User: The target is an ACT domain-containing protein from Bacteroidota: MRNDFIIEVLADNNFSVLNRMINVLNRRRVRIKKLVAHENEENFRKGGATMLLHTTPEMIEKVKQQLEKLIEVESANYYKADTVQRDALFSIDTLNDKHLSKSY

The starting minibinder is: EEEEEEEDELYNLIIQLFVQAAEAYRQKKKKKPFRLVIQFEIEEEVEDPYVSLKNGGVTFRLPKGSPDKLEADAKLAVQQLKAALSQ

Folding the sequences together gives this model.
Amino acid sequence: MRNDFIIEVLADNNFSVLNRMINVLNRRRVRIKKLVAHENEENFRKGGATMLLHTTPEMIEKVKQQLEKLIEVESANYYKADTVQRDALFSIDTLNDKHLSKSY
Amino acid sequence: EEEEEEEDELYNLIIQLFVQAAEAYRQKKKKKPFRLVIQFEIEEEVEDPYVSLKNGGVTFRLPKGSPDKLEADAKLAVQQLKAALSQ
């Protein structure tokens, strides 16, 4: 049964690393519903990605293991998404639209 | 199911297109730190794809739709970003 998972990846900040992460997900046919990727302000070679994935518990564990095998990836940790966490992590600047639910 | 897997591939191919387009924008504009946001299946009442260049990053938001609509929306979003690069 598929559920929504949030996976937080800490890696060297390189778009080629991001593409390699997406290739891992594509080869396992894991749907990416949302993605945020960013560069660290202090060290532009560091950064991360947070993704909302729709997959099974068995598959998300395989994805974590595969991502952590990438040389540039320091860690990948996942957890089940609930509505509040999903909204907060992917609620980018909507120009002060304050209608998004933040509490659950 | 095989149709569900084909939709998953479409979503991921679209993400790859968005990442490539965003990297081109990042290299040309050079604003840091850079942020890329991609959201599918938004529930807003707007049926068109949305692209924002706010805060020196790139945001793509695509509404829910059929596979054909999703593909068309993705192409339009990439075209919008490429047009911004030409300015």
């Amino acid at each position: 049964m598929r559920n929504d998972f949030i996976i937080e990846v800490l890696a060297d900040n390189n778009f080629s690393v991001l593409n390699r992460m997406i290739n891992v997900l594509n080869r396992r046919r894991v749907r990416i519903k949302k993605l945020v990727a960013h560069e660290n302000e202090e060290n532009f070679r560091k950064g991360g990605a947070t993704m909302l994935l729709h997959t099974t518990p068995e598959m998300i564990e395989k994805v974590k293991q595969q991502l952590e095998k990438l040389i540039e990836v320091e860690s990948a940790n996942y957890y089940k998404a609930d509505t509040v966490q999903r909204d907060a992590l992917f609620s980018i600047d909507t120009l002060n639209d304050k209608h998004l639910s933040k509490s659950y | 199911e095989e149709e569900e897997e084909e939709e998953d591939e479409l979503y991921n191919l679209i993400i790859q297109l968005f990442v490539q387009a965003a990297e081109a924008y990042r290299q040309k504009k050079k604003k840091k730190p850079f942020r890329l946001v991609i959201q599918f299946e938004i529930e807003e009442e707007v049926e068109d794809p949305y692209v924002s260049l706010k805060n020196g990053g790139v945001t793509f938001r695509l509404p829910k739709g059929s596979p054909d609509k999703l593909e068309a929306d993705a192409k339009l979003a990439v075209q919008q970003l490429k047009a911004a690069l030409s300015q």

Where do they meet?

Advisor: The binder's first strand pairs with the target strand running from Lys33 to Glu39. Its first helix lies across target Phe15, Leu18, Ile22 and Ile32, with its acidic beginning facing target Arg2, Arg29 and Arg31. All structures and outcomes here are computed, not measured. The best design so far serves as the reference, beginning with this one.

User: Which way does aspartate in place of Glu5, in the first helix, shift affinity?

Advisor: Neither way; predicted affinity is about unchanged, so the reference stays. Glu5 rests against target Arg29, while the shorter aspartate only grazes target Arg2. That Arg29 contact seems dispensable.

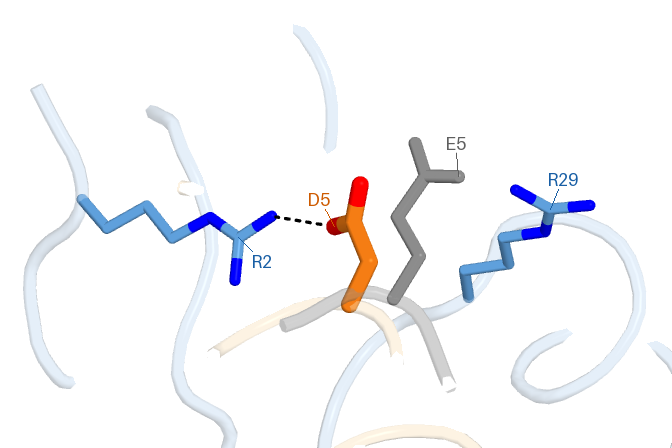
Aspartate in place of binder Glu5 near target Arg2 and Arg29, with the old side chain gray, the new orange and target residues blue. Here and below, any dashes link polar atoms that lie close in one sampled model; some don't hold up in repeat predictions, and the text doesn't count them.

User: How does binding shift, if at all, with glutamine in place of neighboring Glu4?

Advisor: It isn't predicted to shift, and Glu4 stays. Neutral glutamine gives up a salt bridge to target Arg2, perhaps cheaply because binder Asp8 also pairs with that arginine.

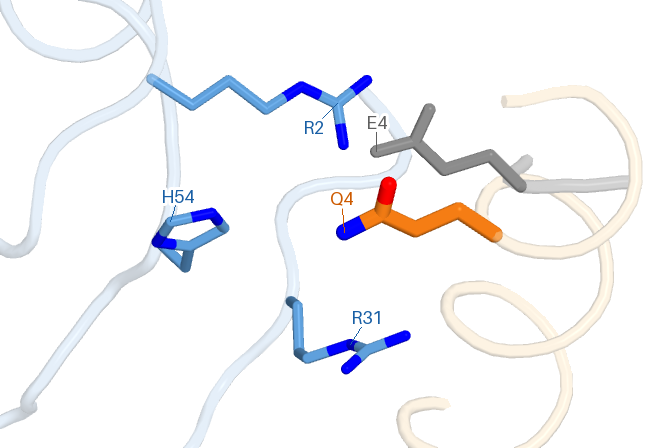
Glutamine in place of Glu4, with target Arg2, Arg31 and His54.

User: Do tryptophan in place of Tyr11 and serine in place of Arg26, both in the first helix, help or hurt?

Advisor: They hurt badly in the prediction, and both are dropped. Tryptophan keeps tyrosine's contact with target Arg31 and adds a hydrogen bond to the target's Ile32 backbone. Small, neutral serine loses arginine's salt bridge to target Glu39 and most contact with target Phe15. Either edit could be responsible.

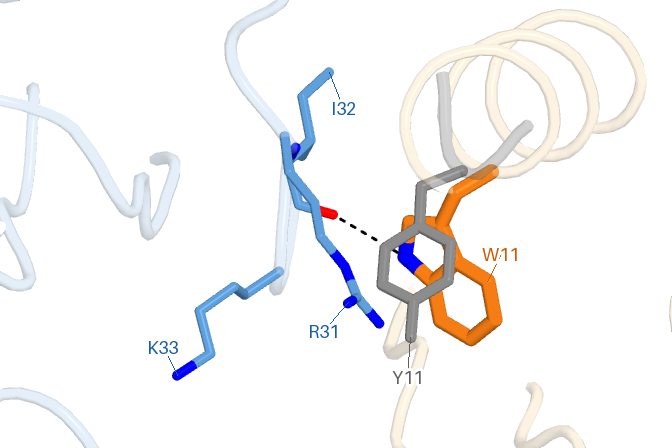
Tryptophan in place of Tyr11, with target Arg31, Ile32 and Lys33.

User: Is the variant with lysine in place of Arg26 and threonine in place of Phe40, on the first strand, worse than the reference?

Advisor: No, it's predicted to bind better and becomes the reference. Lysine, also long and positive, preserves the contacts with target Phe15 and Glu39. Threonine keeps the strand pairing and packing at target Lys33, while its hydroxyl adds a hydrogen bond to that residue's backbone. That may help, but the edits' contributions can't be separated.

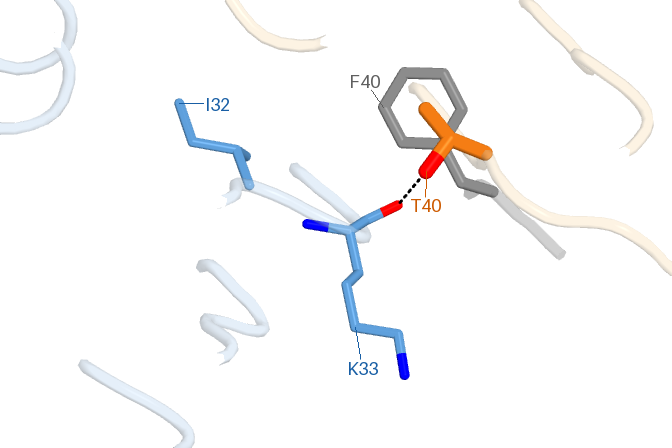
Threonine in place of Phe40, with target Ile32 and Lys33.

User: Would serine in place of Glu1, at the binder's tip, hurt how it sticks?

Advisor: No, it's expected to help, and it carries forward. Neither residue touches the target steadily, so the contacts don't explain the gain.

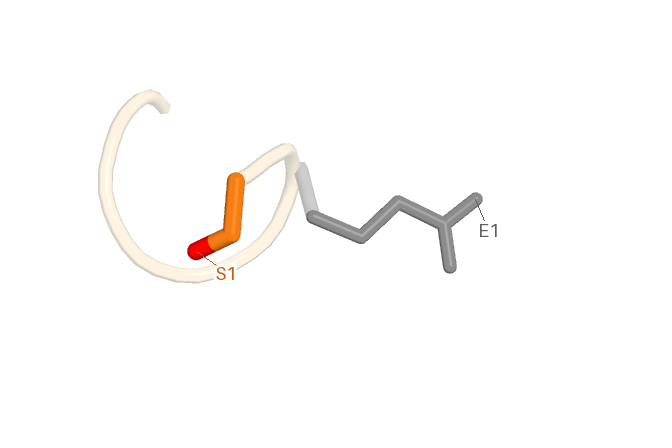
Serine in place of Glu1, with the old binder laid onto the new pose and no target residue close enough to draw.

User: Does alanine in place of Asp8, in the first helix, strengthen binding?

Advisor: No; predicted binding matches the reference, which keeps Asp8. Alanine still contacts target Arg31 but loses the salt bridges to it and target Arg2. Individual charge pairs here seem to matter little.

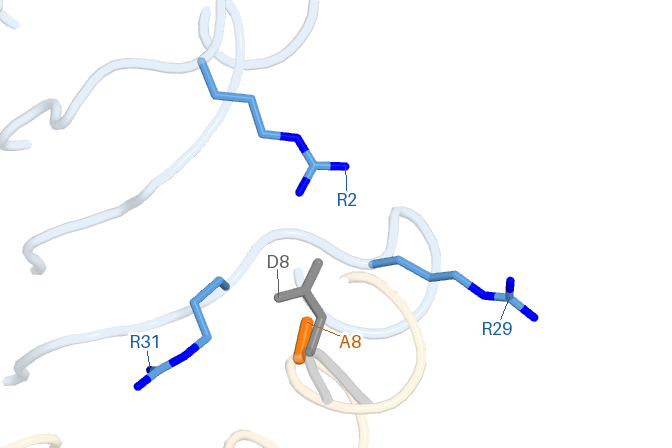
Alanine in place of Asp8, with target Arg2, Arg29 and Arg31.

User: Which way does aspartate in place of neighboring Glu9 move affinity?

Advisor: Neither; modelled affinity holds about level, and Glu9 stays. Both acids form a salt bridge with target Arg29, whose flexible side chain can probably accommodate either length.

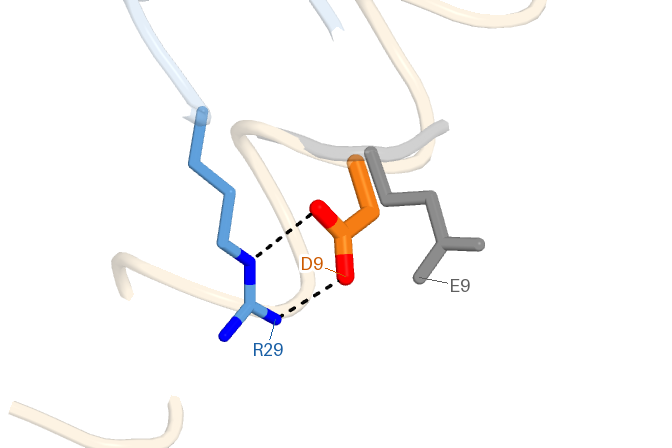
Aspartate in place of Glu9, with target Arg29.

User: How does binding shift with histidine in place of Ser52 and leucine in place of Lys54, both in a loop?

Advisor: No real shift is predicted, so neither is kept. Position 52 has no lasting target contact either way. Lysine brushes target Asn96, whereas leucine settles against target Asp97, a charged partner with little to offer a hydrophobic side chain.

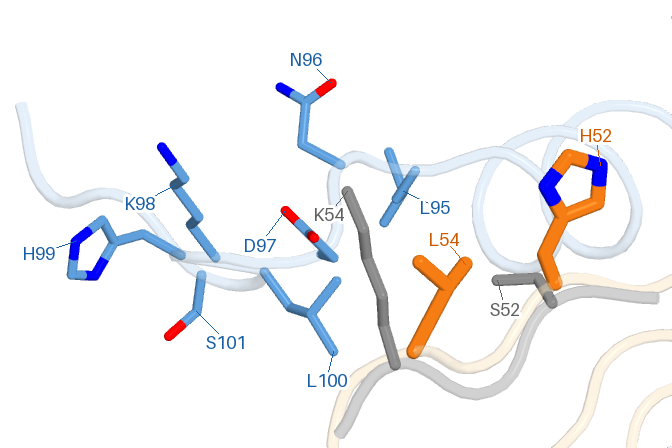
Leucine in place of Lys54 and histidine in place of Ser52, with target Leu95 through Ser101.

User: Do aspartate in place of Glu5 and phenylalanine in place of Glu41, just past the first strand, help or hurt?

Advisor: They're predicted to hurt, and both are dropped. Asp5 sits more firmly against target Arg29. Phenylalanine contacts target Arg31 and Lys33 but cannot replace glutamate's salt bridge to Arg31, and the binder shifts position. Since Asp5 alone was harmless earlier, phenylalanine is the likelier cause.

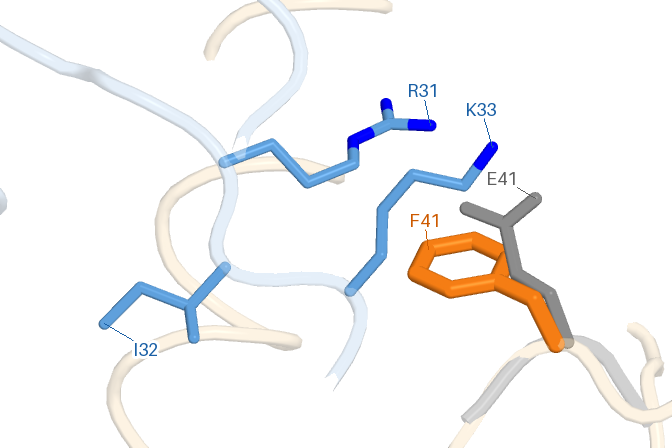
Phenylalanine in place of Glu41, with target Arg31, Ile32 and Lys33.

User: Is the variant with alanine in place of Glu41 and glutamate in place of Gln80, in the second helix, worse?

Advisor: Yes, it's modelled as worse, so the reference stands. Alanine loses the salt bridge to target Arg31 and the contact with target Lys33. Glu80 newly meets target Leu100, and the pose moves again. Both variants lacking Glu41 suggest its charge helps position the binder, though neither isolates it.

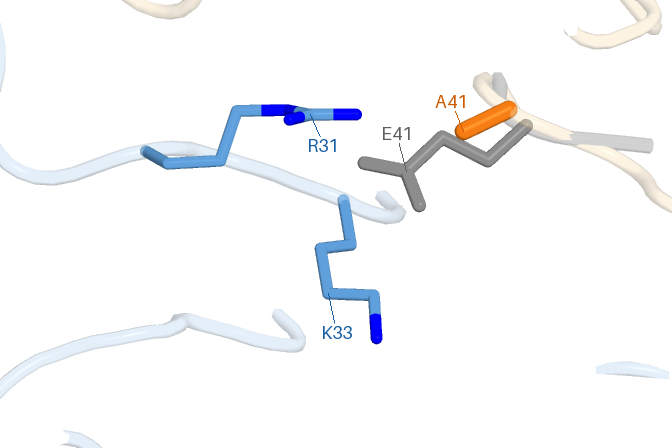
Alanine in place of Glu41, with target Arg31 and Lys33.

User: Would lysine in place of the loop residue Asn55 hurt binding?

Advisor: Yes, it's predicted to hurt greatly, so Asn55 stays. Asparagine only skims target Leu95 and Asn96, and lysine makes no steady contact. So small a loss doesn't explain the drop; asparagine might support the loop's shape.

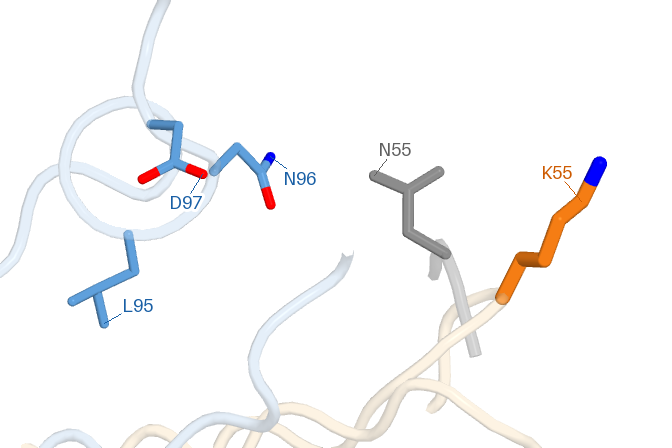
Lysine in place of Asn55, with target Leu95, Asn96 and Asp97.

User: Do aspartate in place of Glu5 and tryptophan in place of Tyr11 together strengthen binding?

Advisor: No, predicted binding weakens sharply, and neither is kept. Asp5 gains a salt bridge to target Arg29, and tryptophan retains contact with target Arg31, but binder Asn12 loses its packing against target Ile32. Tryptophan appears in both this variant and the earlier steep drop with Ser26, so its bulk may disturb how the helix sits.

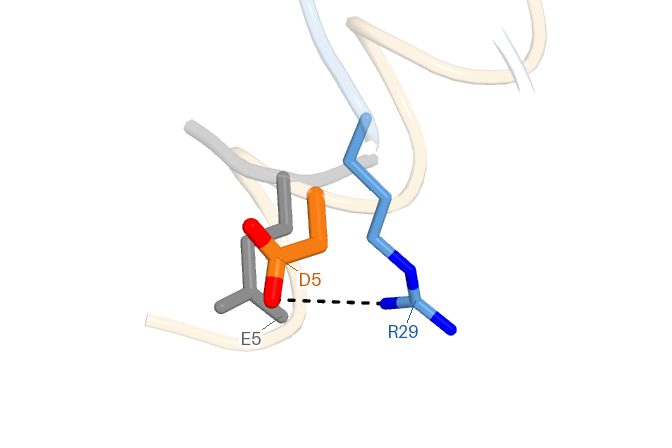
Aspartate in place of Glu5, with target Arg29.

User: Which way do serine in place of Thr40 and tyrosine in place of the loop residue Leu53 shift affinity?

Advisor: Downward; predicted affinity drops, and the reference stands. Serine keeps threonine's hydrogen bonds to target Lys33 but, lacking the methyl group, loses the packing. Position 53 stays clear of the target either way. The methyl may matter, though tyrosine could act indirectly.

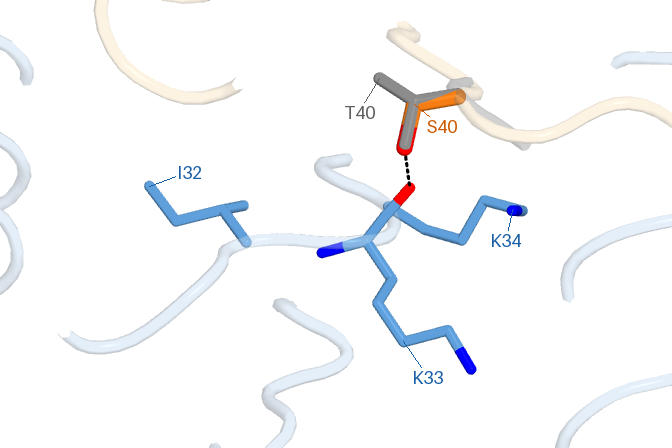
Serine in place of Thr40, with target Ile32, Lys33 and Lys34.

User: How does binding shift with isoleucine in place of Glu23, in the first helix?

Advisor: It shifts upward in the prediction, making this the reference. Glutamate lies against target Phe15, whereas isoleucine only lightly meets target Phe15 and Asn19. Meanwhile, binder Lys32 and Pro33 gain contacts with target Glu39, Glu41 and Phe44. Removing a charge beside an aromatic ring may help, or the benefit may come through that loop.

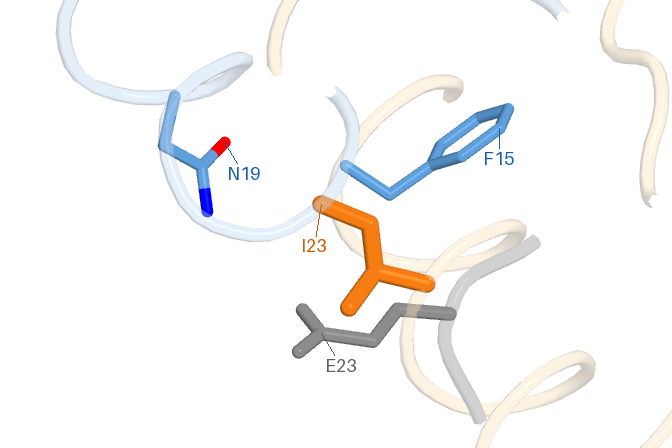
Isoleucine in place of Glu23, with target Phe15 and Asn19.

User: Does serine in place of Arg35, on the first strand, help or hurt?

Advisor: It's predicted to hurt, so Arg35 stays. Arginine reaches target Asp97 and forms a salt bridge. Short, neutral serine contacts target His38 instead, apparently a poor substitute.

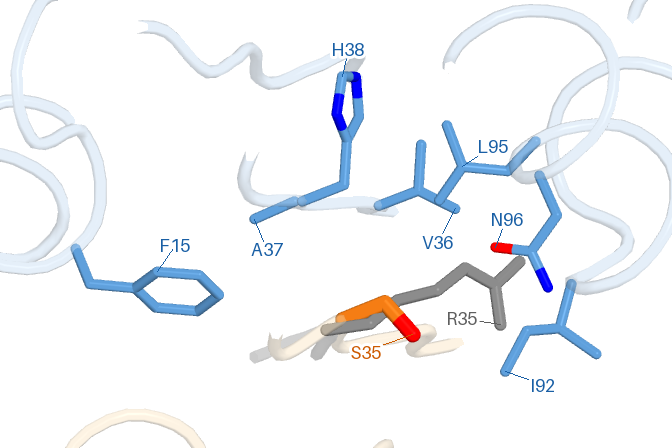
Serine in place of Arg35, with nearby target residues including Val36, Ala37 and His38.

User: Is the variant with arginine in place of Glu5 and alanine in place of Val37, on the first strand, worse?

Advisor: Yes, far worse by prediction, and both edits are dropped. Arginine turns a salt bridge with target Arg29 into a meeting of like charges. Alanine loses valine's snug contact with target Val36, and is a poorer strand former. Either could contribute.

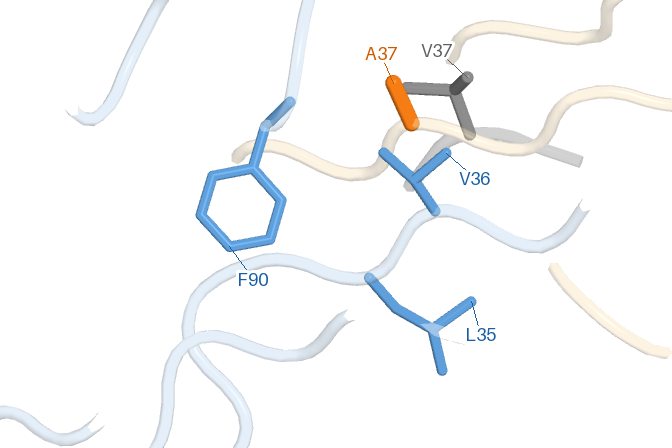
Alanine in place of Val37, with target Leu35, Val36 and Phe90.

User: Which design comes out best?

Advisor: The one carrying Ser1, Ile23, Lys26 and Thr40, with a confidently modelled interface and far better predicted binding than the start: SEEEEEEDELYNLIIQLFVQAAIAYKQKKKKKPFRLVIQTEIEEEVEDPYVSLKNGGVTFRLPKGSPDKLEADAKLAVQQLKAALSQ

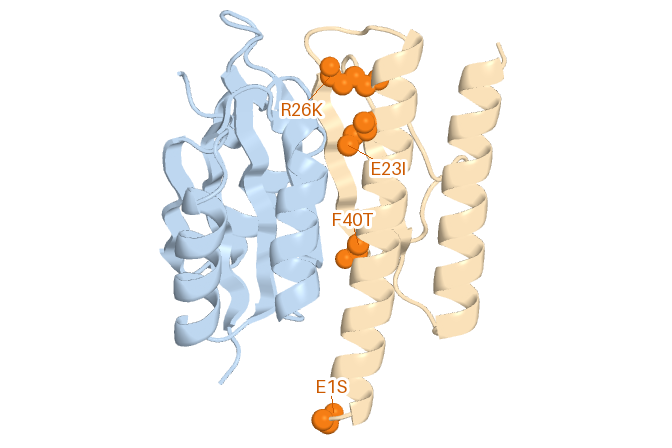
The final complex, with the target pale blue, the binder pale orange and side chains differing from the start as orange spheres.

User: What does this target want from a binder?

Advisor: The predictions favor a paired strand with hydrophobic Phe34, Leu36, Val37 and Ile38 against target Phe15, Leu35 and Val36. Along it, they favor positive Arg35 for target Asp97, Thr40's hydroxyl and methyl for target Lys33, and acidic Glu41 for target Arg31 and Lys33.

In the helix, the favored design has Tyr11 against target Arg31, polar Asn12 and Gln16 for hydrogen bonds, hydrophobic residues at 15, 19 and 23, and a long, positive residue at 26 for target Glu39. Of these, 12, 15, 16 and 19 are untested, as are 34, 36 and 38. The early acids tolerate modest single edits, and serine is preferred at position 1.

The predictions argue against lysine at 55 and serine at 35. With less certainty, because the edits came in pairs, they also discourage tryptophan at 11, positive charge at 5, smaller side chains at 26, 37 or 40, and losing the acid at 41.